# Fitting a nanobody to a DUF2795 protein

How do you grip a surface where oily side chains lie right beside charged ones? That was the problem on this DUF2795 domain-containing protein from Nocardioidaceae. Its helices mixed leucine, isoleucine and valine with glutamates, and a neighbouring loop added an arginine. A binder had to cover the nonpolar patches while leaving the charges a partner or access to water.

Here is the target: MPNDTSYDVRTEMLEALISKVGTERFPSSTTLDIIESLLAPEDVPVYAEVLLEHVRTENFPSVSMMRRIQRLA

And here is the starting nanobody: QVQLQESGGGLVQAGGSLRLSCAASGSISSKYMRTWYRQAPGKQREWVATMNSEGNTLYASSVEGRFTLSRDNAKNTVYLQMNSLKPEDTAVYYCNLLIKLRLYWGQGTQVTVSS

Backbone model:
Amino acid sequence: MPNDTSYDVRTEMLEALISKVGTERFPSSTTLDIIESLLAPEDVPVYAEVLLEHVRTENFPSVSMMRRIQRLA
Amino acid sequence: QVQLQESGGGLVQAGGSLRLSCAASGSISSKYMRTWYRQAPGKQREWVATMNSEGNTLYASSVEGRFTLSRDNAKNTVYLQMNSLKPEDTAVYYCNLLIKLRLYWGQGTQVTVSS
């Protein structure tokens, strides 16, 4: 098999999805659920930062997004 | 490793303009997200604007219409053009870079808007 240890579909999908969410005013809950199903513990701080930066600015529904952030903790 | 350097801050009168730069060194990637934040003394850090590698942008409502992101990929640099500046825009402006699921932060550049 070619260099399988360098391949990481999960990481590539996470990069794409987080990049999508970071530039959407109203990210879909489906997209956020998919990201969270792929998240490993080491990815949580990056994802939480993306979500938190938008919550502070009125771009995301605050209560629903705060619950989602709480579940990551 | 990636390093970020912000520049372009300074003192400006209300109604004026400044252009901030965030230059990245060390790493080249076709996928990234670049974000500007700002923080005034004693306040929480506030998101300002984000651009991804596809050129999509999103702005905080407090700056939309006044601030514009642009980029020069050959120089790995993102710019924040700030027009119609107000005293409440006074803050340290930070850029960060998300690449390969890692966040990199700059040290910040001071913007002061006098009335």
């Amino acid at each position: 098999m070619p260099n399988d240890t360098s391949y990481d579909v999960r990481t590539e999908m996470l990069e794409a999805l987080i990049s999508k969410v970071g530039t959407e005013r109203f990210p879909s809950s489906t997209t956020l659920d998919i990201i969270e199903s792929l998240l490993a513990p080491e990815d949580v701080p990056v994802y939480a930062e993306v979500l938190l930066e938008h919550v502070r600015t009125e771009n995301f529904p605050s209560v629903s997004m705060m619950r989602r952030i709480q579940r990551l903790a | 490793q990636v390093q970020l350097q912000e520049s372009g801050g300074g003192l400006v009168q209300a109604g004026g303009s400044l252009r901030l730069s965030c230059a990245a060194s060390g790493s080249i990637s076709s996928k990234y997200m670049r974000t500007w934040y700002r923080q005034a003394p004693g306040k929480q850090r506030e998101w300002v604007a984000t651009m991804n590698s596809e050129g999509n942008t999103l702005y905080a409502s407090s700056v939309e219409g006044r601030f514009t992101l642009s980029r020069d990929n050959a120089k790995n640099t993102v710019y924040l053009q700030m027009n119609s500046l107000k005293p409440e825009d006074t803050a340290v402006y930070y850029c960060n870079l998300l690449i390969k699921l890692r966040l990199y932060w700059g040290q910040g550049t001071q913007v002061t808007v006098s009335s």

Numbering runs sequentially along each chain, without an antibody scheme. Every structure and binding outcome you will meet came from computation, and none from measurement.

At the start, the binder's CDR3 lay against target L14, E15, V46 and E49, CDR1 met target G22, and CDR2 reached target T23 and R25. The framework joined in: binder W47 rested on target E53 and T57, and binder E64 formed a salt bridge with target R25. In each round, a script edited the running best.

## Round 1: M33S+N52Q+K100Y

So, M33S+N52Q+K100Y versus the starting design: the variant was predicted to bind far more weakly. Binder M33 had covered target G22, binder N52 had hydrogen-bonded to target T23, and binder K100 had made a backbone hydrogen bond with target E15. No reliable pose emerged, so we cannot tell which contact mattered.

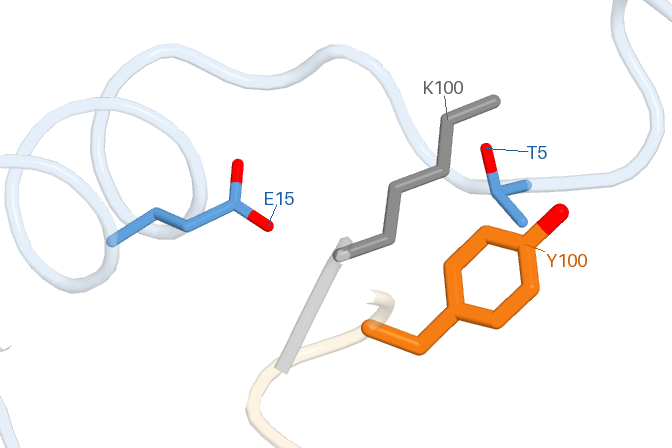
K100Y near target T5 and E15, with the old side chain gray, the new one orange and target residues blue. These views use one predicted model apiece and draw its polar contacts as dashes; some don't hold up in repeat predictions, and the text doesn't count them.

## Round 2: N56Q+L58D+L98Y

The N56Q+L58D+L98Y variant lost a great deal of predicted affinity. In CDR2, N56 and L58 had leaned on target T23, with L58 also reaching target R25, while CDR3's L98 met target V46. You might expect aspartate to suit an arginine, but it also removes leucine's nonpolar surface. The modelled complex was too uncertain to test that idea.

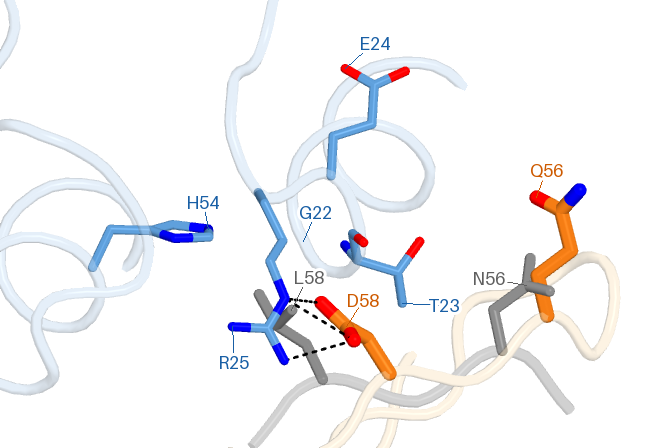
L58D and N56Q beside target T23, E24 and R25.

## Round 3: L98F+L103D

After L98F+L103D, the modelled binder held on far more loosely than the running best, with no convincing pose. Both leucines had touched target V46, and binder L103 also lay against target E49. An aspartate there could repel the glutamate, and phenylalanine could crowd the valine.

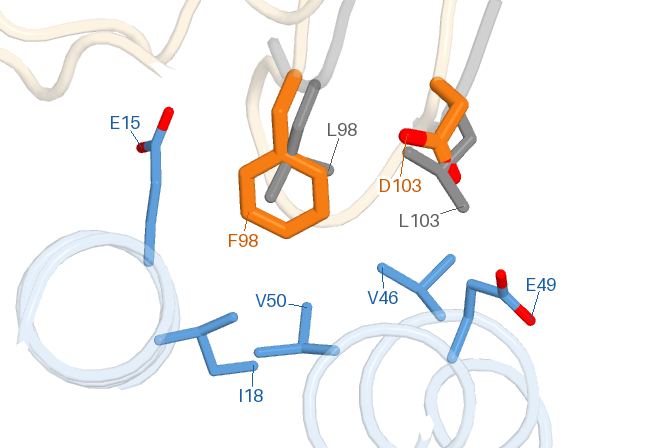
L98F and L103D with target V46, E49 and V50.

## Round 4: Y32W+M33L+K100H

Y32W+M33L+K100H versus the running best: the variant was predicted to bind tighter, and all three edits were carried forward. Binder Y32 had only grazed target S19, whereas W32 made a backbone hydrogen bond with it. Binder L33 covered target I18 and S19 as well as G22. Glycine has no side chain, so a branched leucine can settle close to the helix there.

Binder H100 gave up the backbone hydrogen bond with target E15, but binder K31 now lay against target E15 and A16. Better seating of CDR1 plausibly explained the gain, though no single edit could claim it.

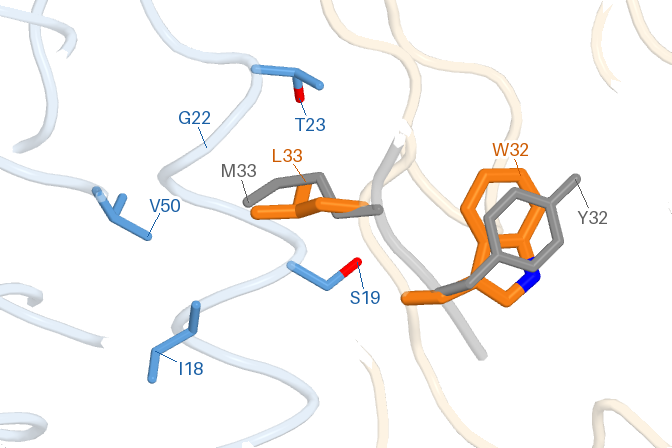
M33L and Y32W against target I18, S19 and G22.

## Round 5: T50S+L58Y

The T50S+L58Y variant suffered a large drop in computed affinity. Binder T50 and L58 had both pressed against target T23. Serine removed a methyl group and tyrosine added a broad ring, perhaps spoiling a close fit, but the variant could not be placed with confidence.

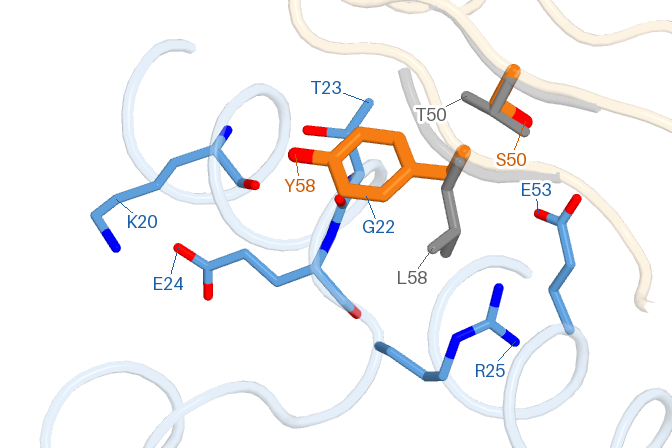
L58Y and T50S, laid onto the earlier pose, near target T23 and R25.

## Round 6: L33A+L58G

After L33A+L58G, the predicted grip was much looser than that of the running best, and no dependable pose remained. These edits stripped away the leucine covering target I18, S19 and G22, and the one covering target T23 and R25. Losing so much buried surface was a likely cause.

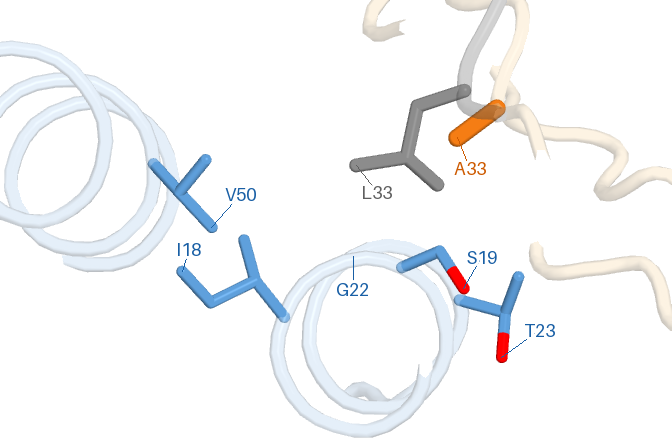
L33A facing target I18, S19 and G22.

## Round 7: S53D+L58F+L101Y

S53D+L58F+L101Y against the running best: predicted binding was far weaker. Binder S53 had only brushed target S19, but binder L58 sat on target T23 and R25, and binder L101 on target L14 and E15. Rigid rings may have fitted poorly where those leucines had been, though the pose was too doubtful to say.

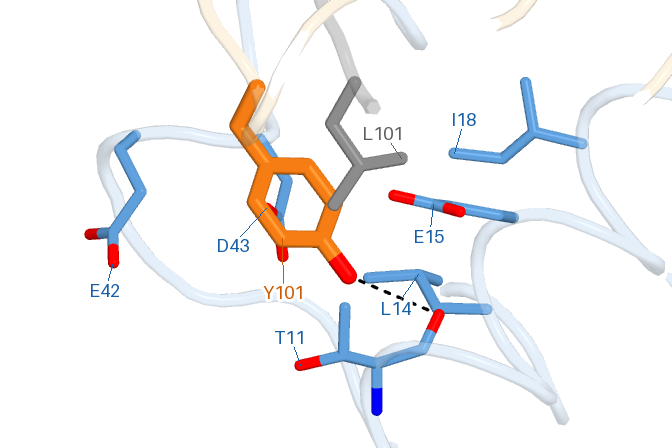
L101Y among target T11, L14, E15 and D43.

## Round 8: T35P+L98H+L101E

The T35P+L98H+L101E variant lost much of its predicted affinity and found no reliable placement. Polar groups replaced the leucines touching target V46 and L14, and binder E101 risked repulsion from target E15. Binder T35 had made no lasting contact, but proline could have disturbed the nanobody's own strand.

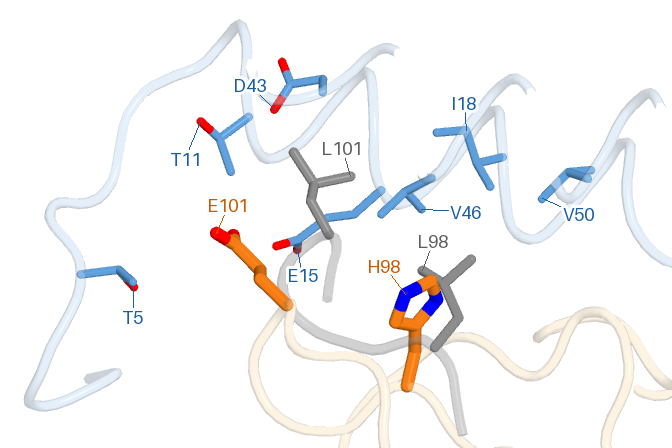
L101E and L98H, laid onto the earlier pose, near target E15, D43 and V46.

## Round 9: N52W+Y59E

After N52W+Y59E, the binder was expected to hold on much more loosely, and its position was unresolved. By now binder N52 hydrogen-bonded to both target T23 and the backbone of target S19, a double role that bulky tryptophan would struggle to copy. Binder Y59 had met target R25 through a backbone hydrogen bond, so its side chain's importance was less clear.

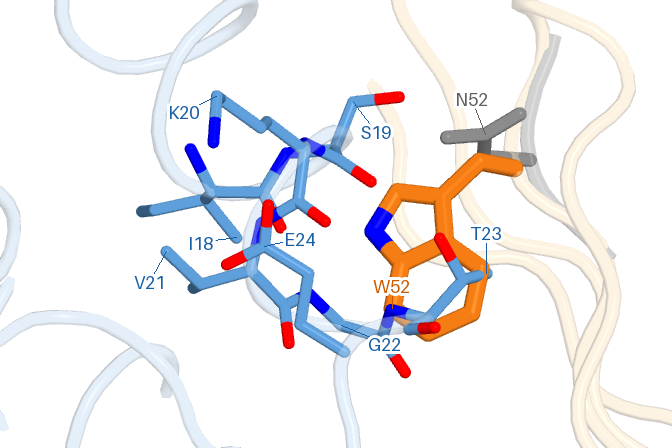
N52W, laid onto the earlier pose, beside target S19 and T23.

## Round 10: L33Y+N52L

So, L33Y+N52L versus the running best: the variant bound far more weakly in the prediction, without a trustworthy pose. Leucine is about asparagine's size, but its side chain cannot hydrogen-bond to target S19 or T23. Tyrosine, meanwhile, may have been too large for the space over target G22.

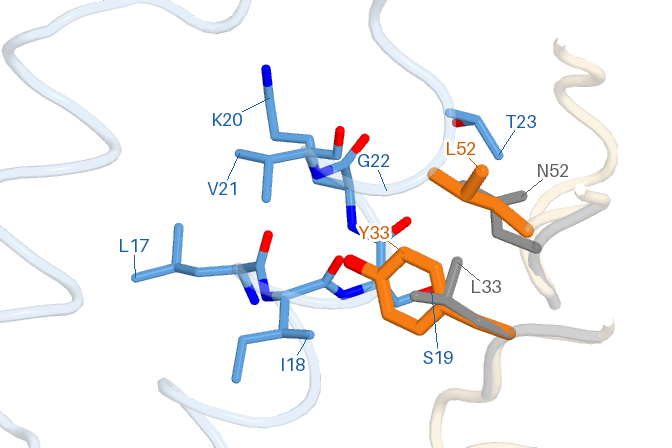
L33Y and N52L, laid onto the earlier pose, along target I18, S19, G22 and T23.

## Round 11: E54D+L103S

The E54D+L103S variant gained predicted affinity and became the running best. Binder position 54 made no steady contact before or after, and binder S103 lost the leucine's contact with target E49. The contacts therefore did not explain the gain. One possibility is that a small polar side chain left that glutamate better hydrated.

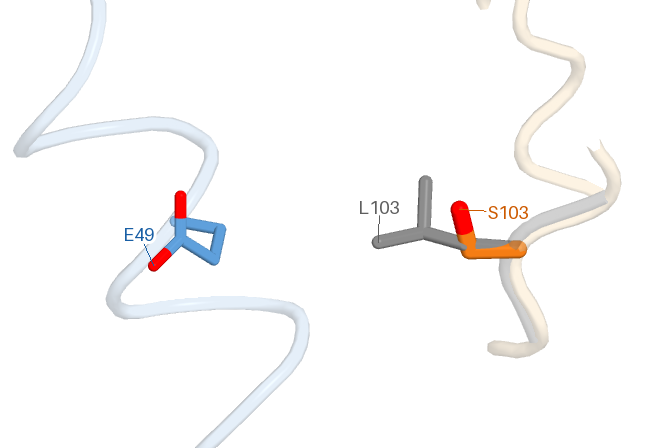
L103S next to target E49.

## Round 12: L98K+L101R

After L98K+L101R, the computed hold was far looser than that of the running best. Positive charges look attractive on an acidic surface, but these leucines had been covering target V46 and L14, along with E15. Burying charge against nonpolar groups is costly, which may be why no credible pose appeared.

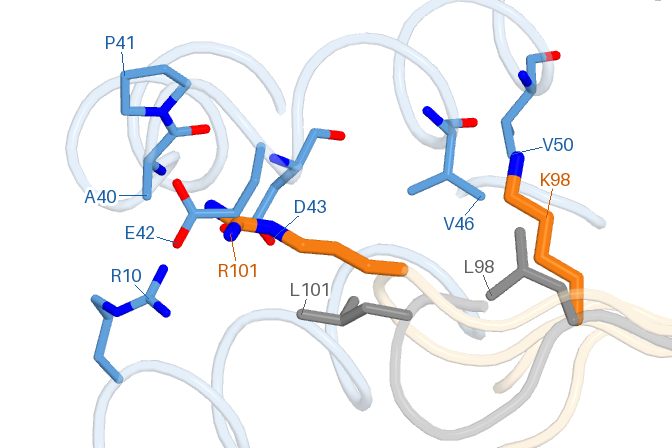
L101R and L98K, laid onto the earlier pose, near target E42, D43 and V46.

## Round 13: K31M+L58F

K31M+L58F versus the running best: the variant was predicted to bind much more weakly, with no settled pose. Methionine removed the positive charge that binder K31 had held beside target E15 and A16. Phenylalanine again replaced the leucine on target T23 and R25, and again a companion edit kept us from isolating its effect.

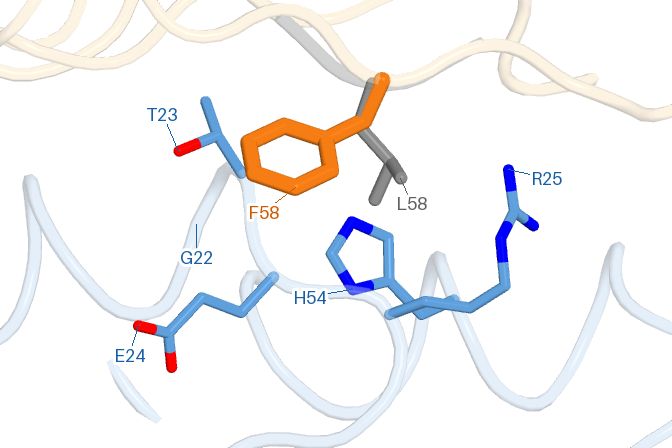
L58F, laid onto the earlier pose, beside target T23 and R25.

## Round 14: W32Y+L33M+H100K

The W32Y+L33M+H100K variant, which undid round 4, lost predicted affinity by a wide margin. Binder K100 recovered its backbone hydrogen bond with target E15, and binder S53 gained one with target S19. But binder Y32 lost hold of target S19, M33 kept only that serine, and K31 left target E15 and A16. The CDR1 contacts thus appeared to be worth more than those gained.

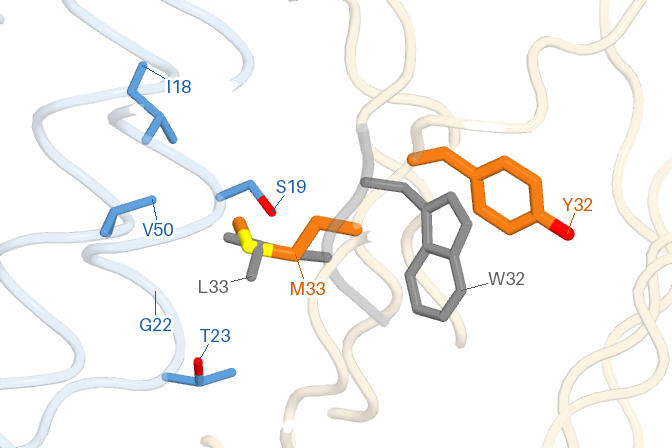
L33M and W32Y opposite target I18, S19 and G22.

## Round 15: S30G+N56D+L98I

After S30G+N56D+L98I, the binder was predicted to hold on more tightly, and this became the running best. Binder G30 gave up a glancing touch on target E15, D56 stayed against target T23, and I98 stayed against target V46, preserving an aliphatic pairing. The new contact lay elsewhere: binder S103 now hydrogen-bonded to target E49. A subtle shift of CDR3 may have helped, but the edits shared the credit.

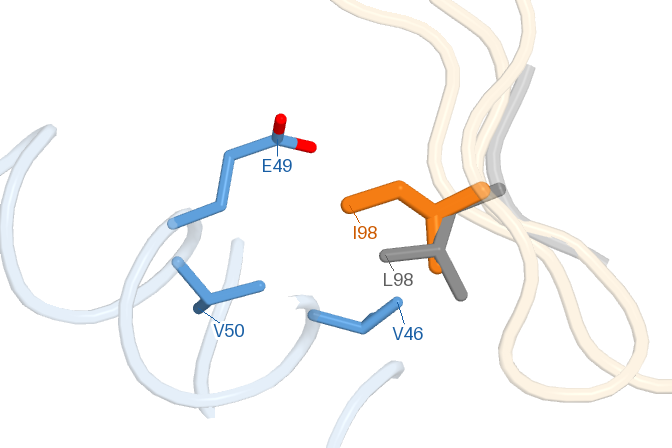
L98I with target V46, E49 and V50.

## Round 16: K31I+N52S+R102I

So, K31I+N52S+R102I versus the running best: modelled binding was far weaker. Binder I31 no longer reached target E15 and A16, and binder S52 touched target S19 and T23 without either of asparagine's hydrogen bonds. Binder position 102 still only skimmed target V46. Although binder W32 gained contact with target L14, E15 and I18, binder L33, D56 and L101 each lost a partner, suggesting a shifted interface.

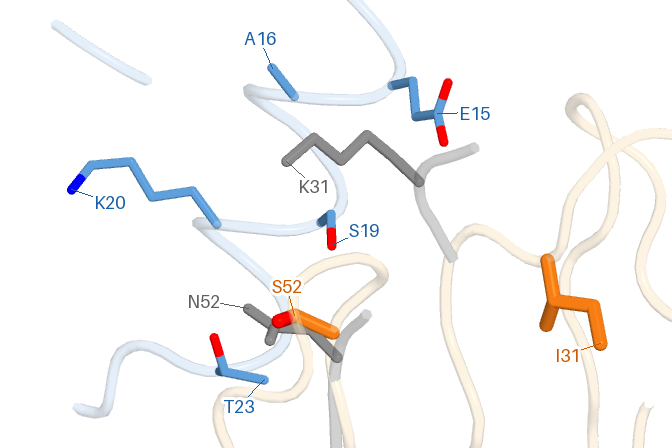
N52S and K31I near target E15, A16, S19 and T23.

## Round 17: I98F+S103A

The I98F+S103A variant showed a steep fall in predicted affinity. Binder F98 reached target I18 as well as V46, and binder R45 formed a salt bridge with target E49, so added contacts were no guarantee. Binder A103, lacking a hydroxyl, lost the hydrogen bond to that glutamate. That loss, or strain from the ring, could have been responsible.

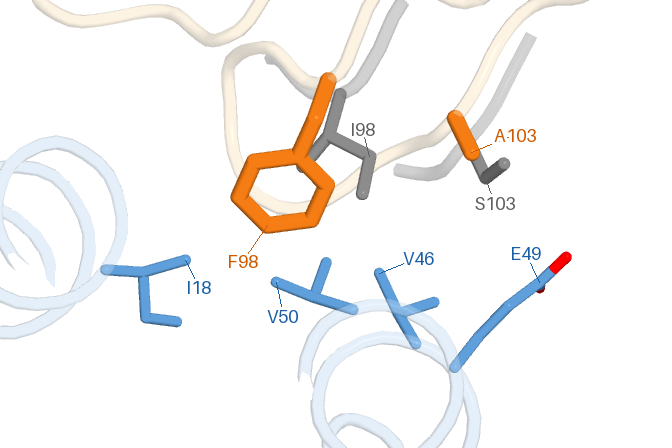
I98F and S103A by target I18, V46 and E49.

## Round 18: K31G+W32Y+L33M

After K31G+W32Y+L33M, the expected grip was much looser than that of the running best. Yet binder Y32 and M33 kept their predecessors' contacts, and binder H100 gained a hydrogen bond to target E15. The clear loss was at binder position 31, where glycine only grazed target E15 and S19. The missing lysine may have mattered, but the contacts hardly explained so large a drop.

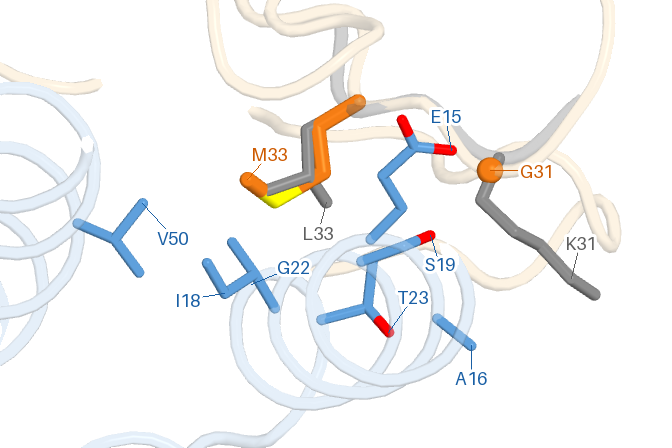
L33M and K31G along target E15, A16, I18 and G22.

## Round 19: K31R+W32T+L33M

K31R+W32T+L33M versus the running best: the variant was predicted to bind more weakly, though less drastically than in round 18. Binder R31 kept both the positive charge and the contacts with target E15 and A16, which may have softened the loss. Binder T32 lost the backbone hydrogen bond with target S19, and M33 slipped off target I18. A new contact between binder L101 and target D43 evidently did not compensate.

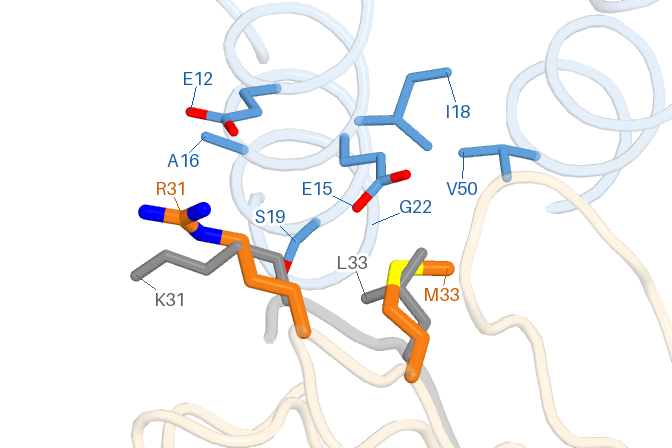
L33M and K31R near target E15, A16, I18 and S19.

## The final design

The best design overall came from round 15 and carried S30G+Y32W+M33L+E54D+N56D+L98I+K100H+L103S. It was predicted to bind far more tightly than the start, with a confidently modelled interface.

Its sequence was: QVQLQESGGGLVQAGGSLRLSCAASGSISGKWLRTWYRQAPGKQREWVATMNSDGDTLYASSVEGRFTLSRDNAKNTVYLQMNSLKPEDTAVYYCNLIIHLRSYWGQGTQVTVSS

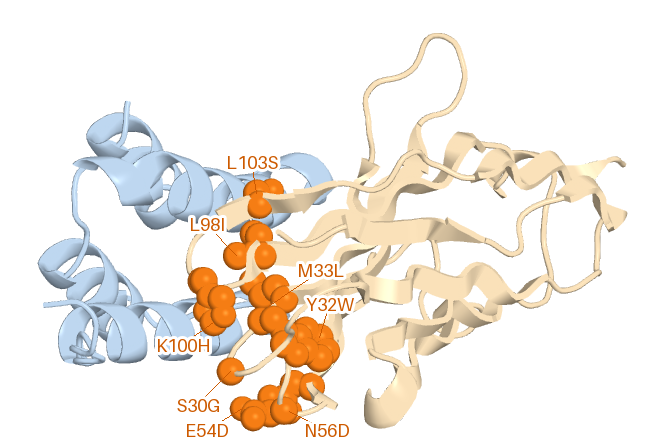
The whole final complex, with the target pale blue, the binder pale orange and side chains that differ from the start as orange spheres.

## What this target wants

Because edits always came in groups, these preferences are inferences. Along the target helix bearing E15 to G22, the predictions favored a long, positive side chain at binder position 31, tryptophan at 32 and leucine at 33. At target T23 and R25, they favored keeping binder N52 for its hydrogen bonds and L58 for its packing, supported by D56, Y59 and the E64 salt bridge. Framework W47, never edited, stayed on target E53 and T57.

In CDR3, they favored medium-sized aliphatic side chains, I98 on target V46 and L101 on target L14, with a small hydroxyl-bearing S103 beside target E49.

They disfavored variants that put rings or charges at binder positions 58, 98 or 101, shrank or enlarged L33, or replaced N52. On this acidic surface, the predictions favored close-fitting nonpolar side chains, with polar groups placed where they had a partner.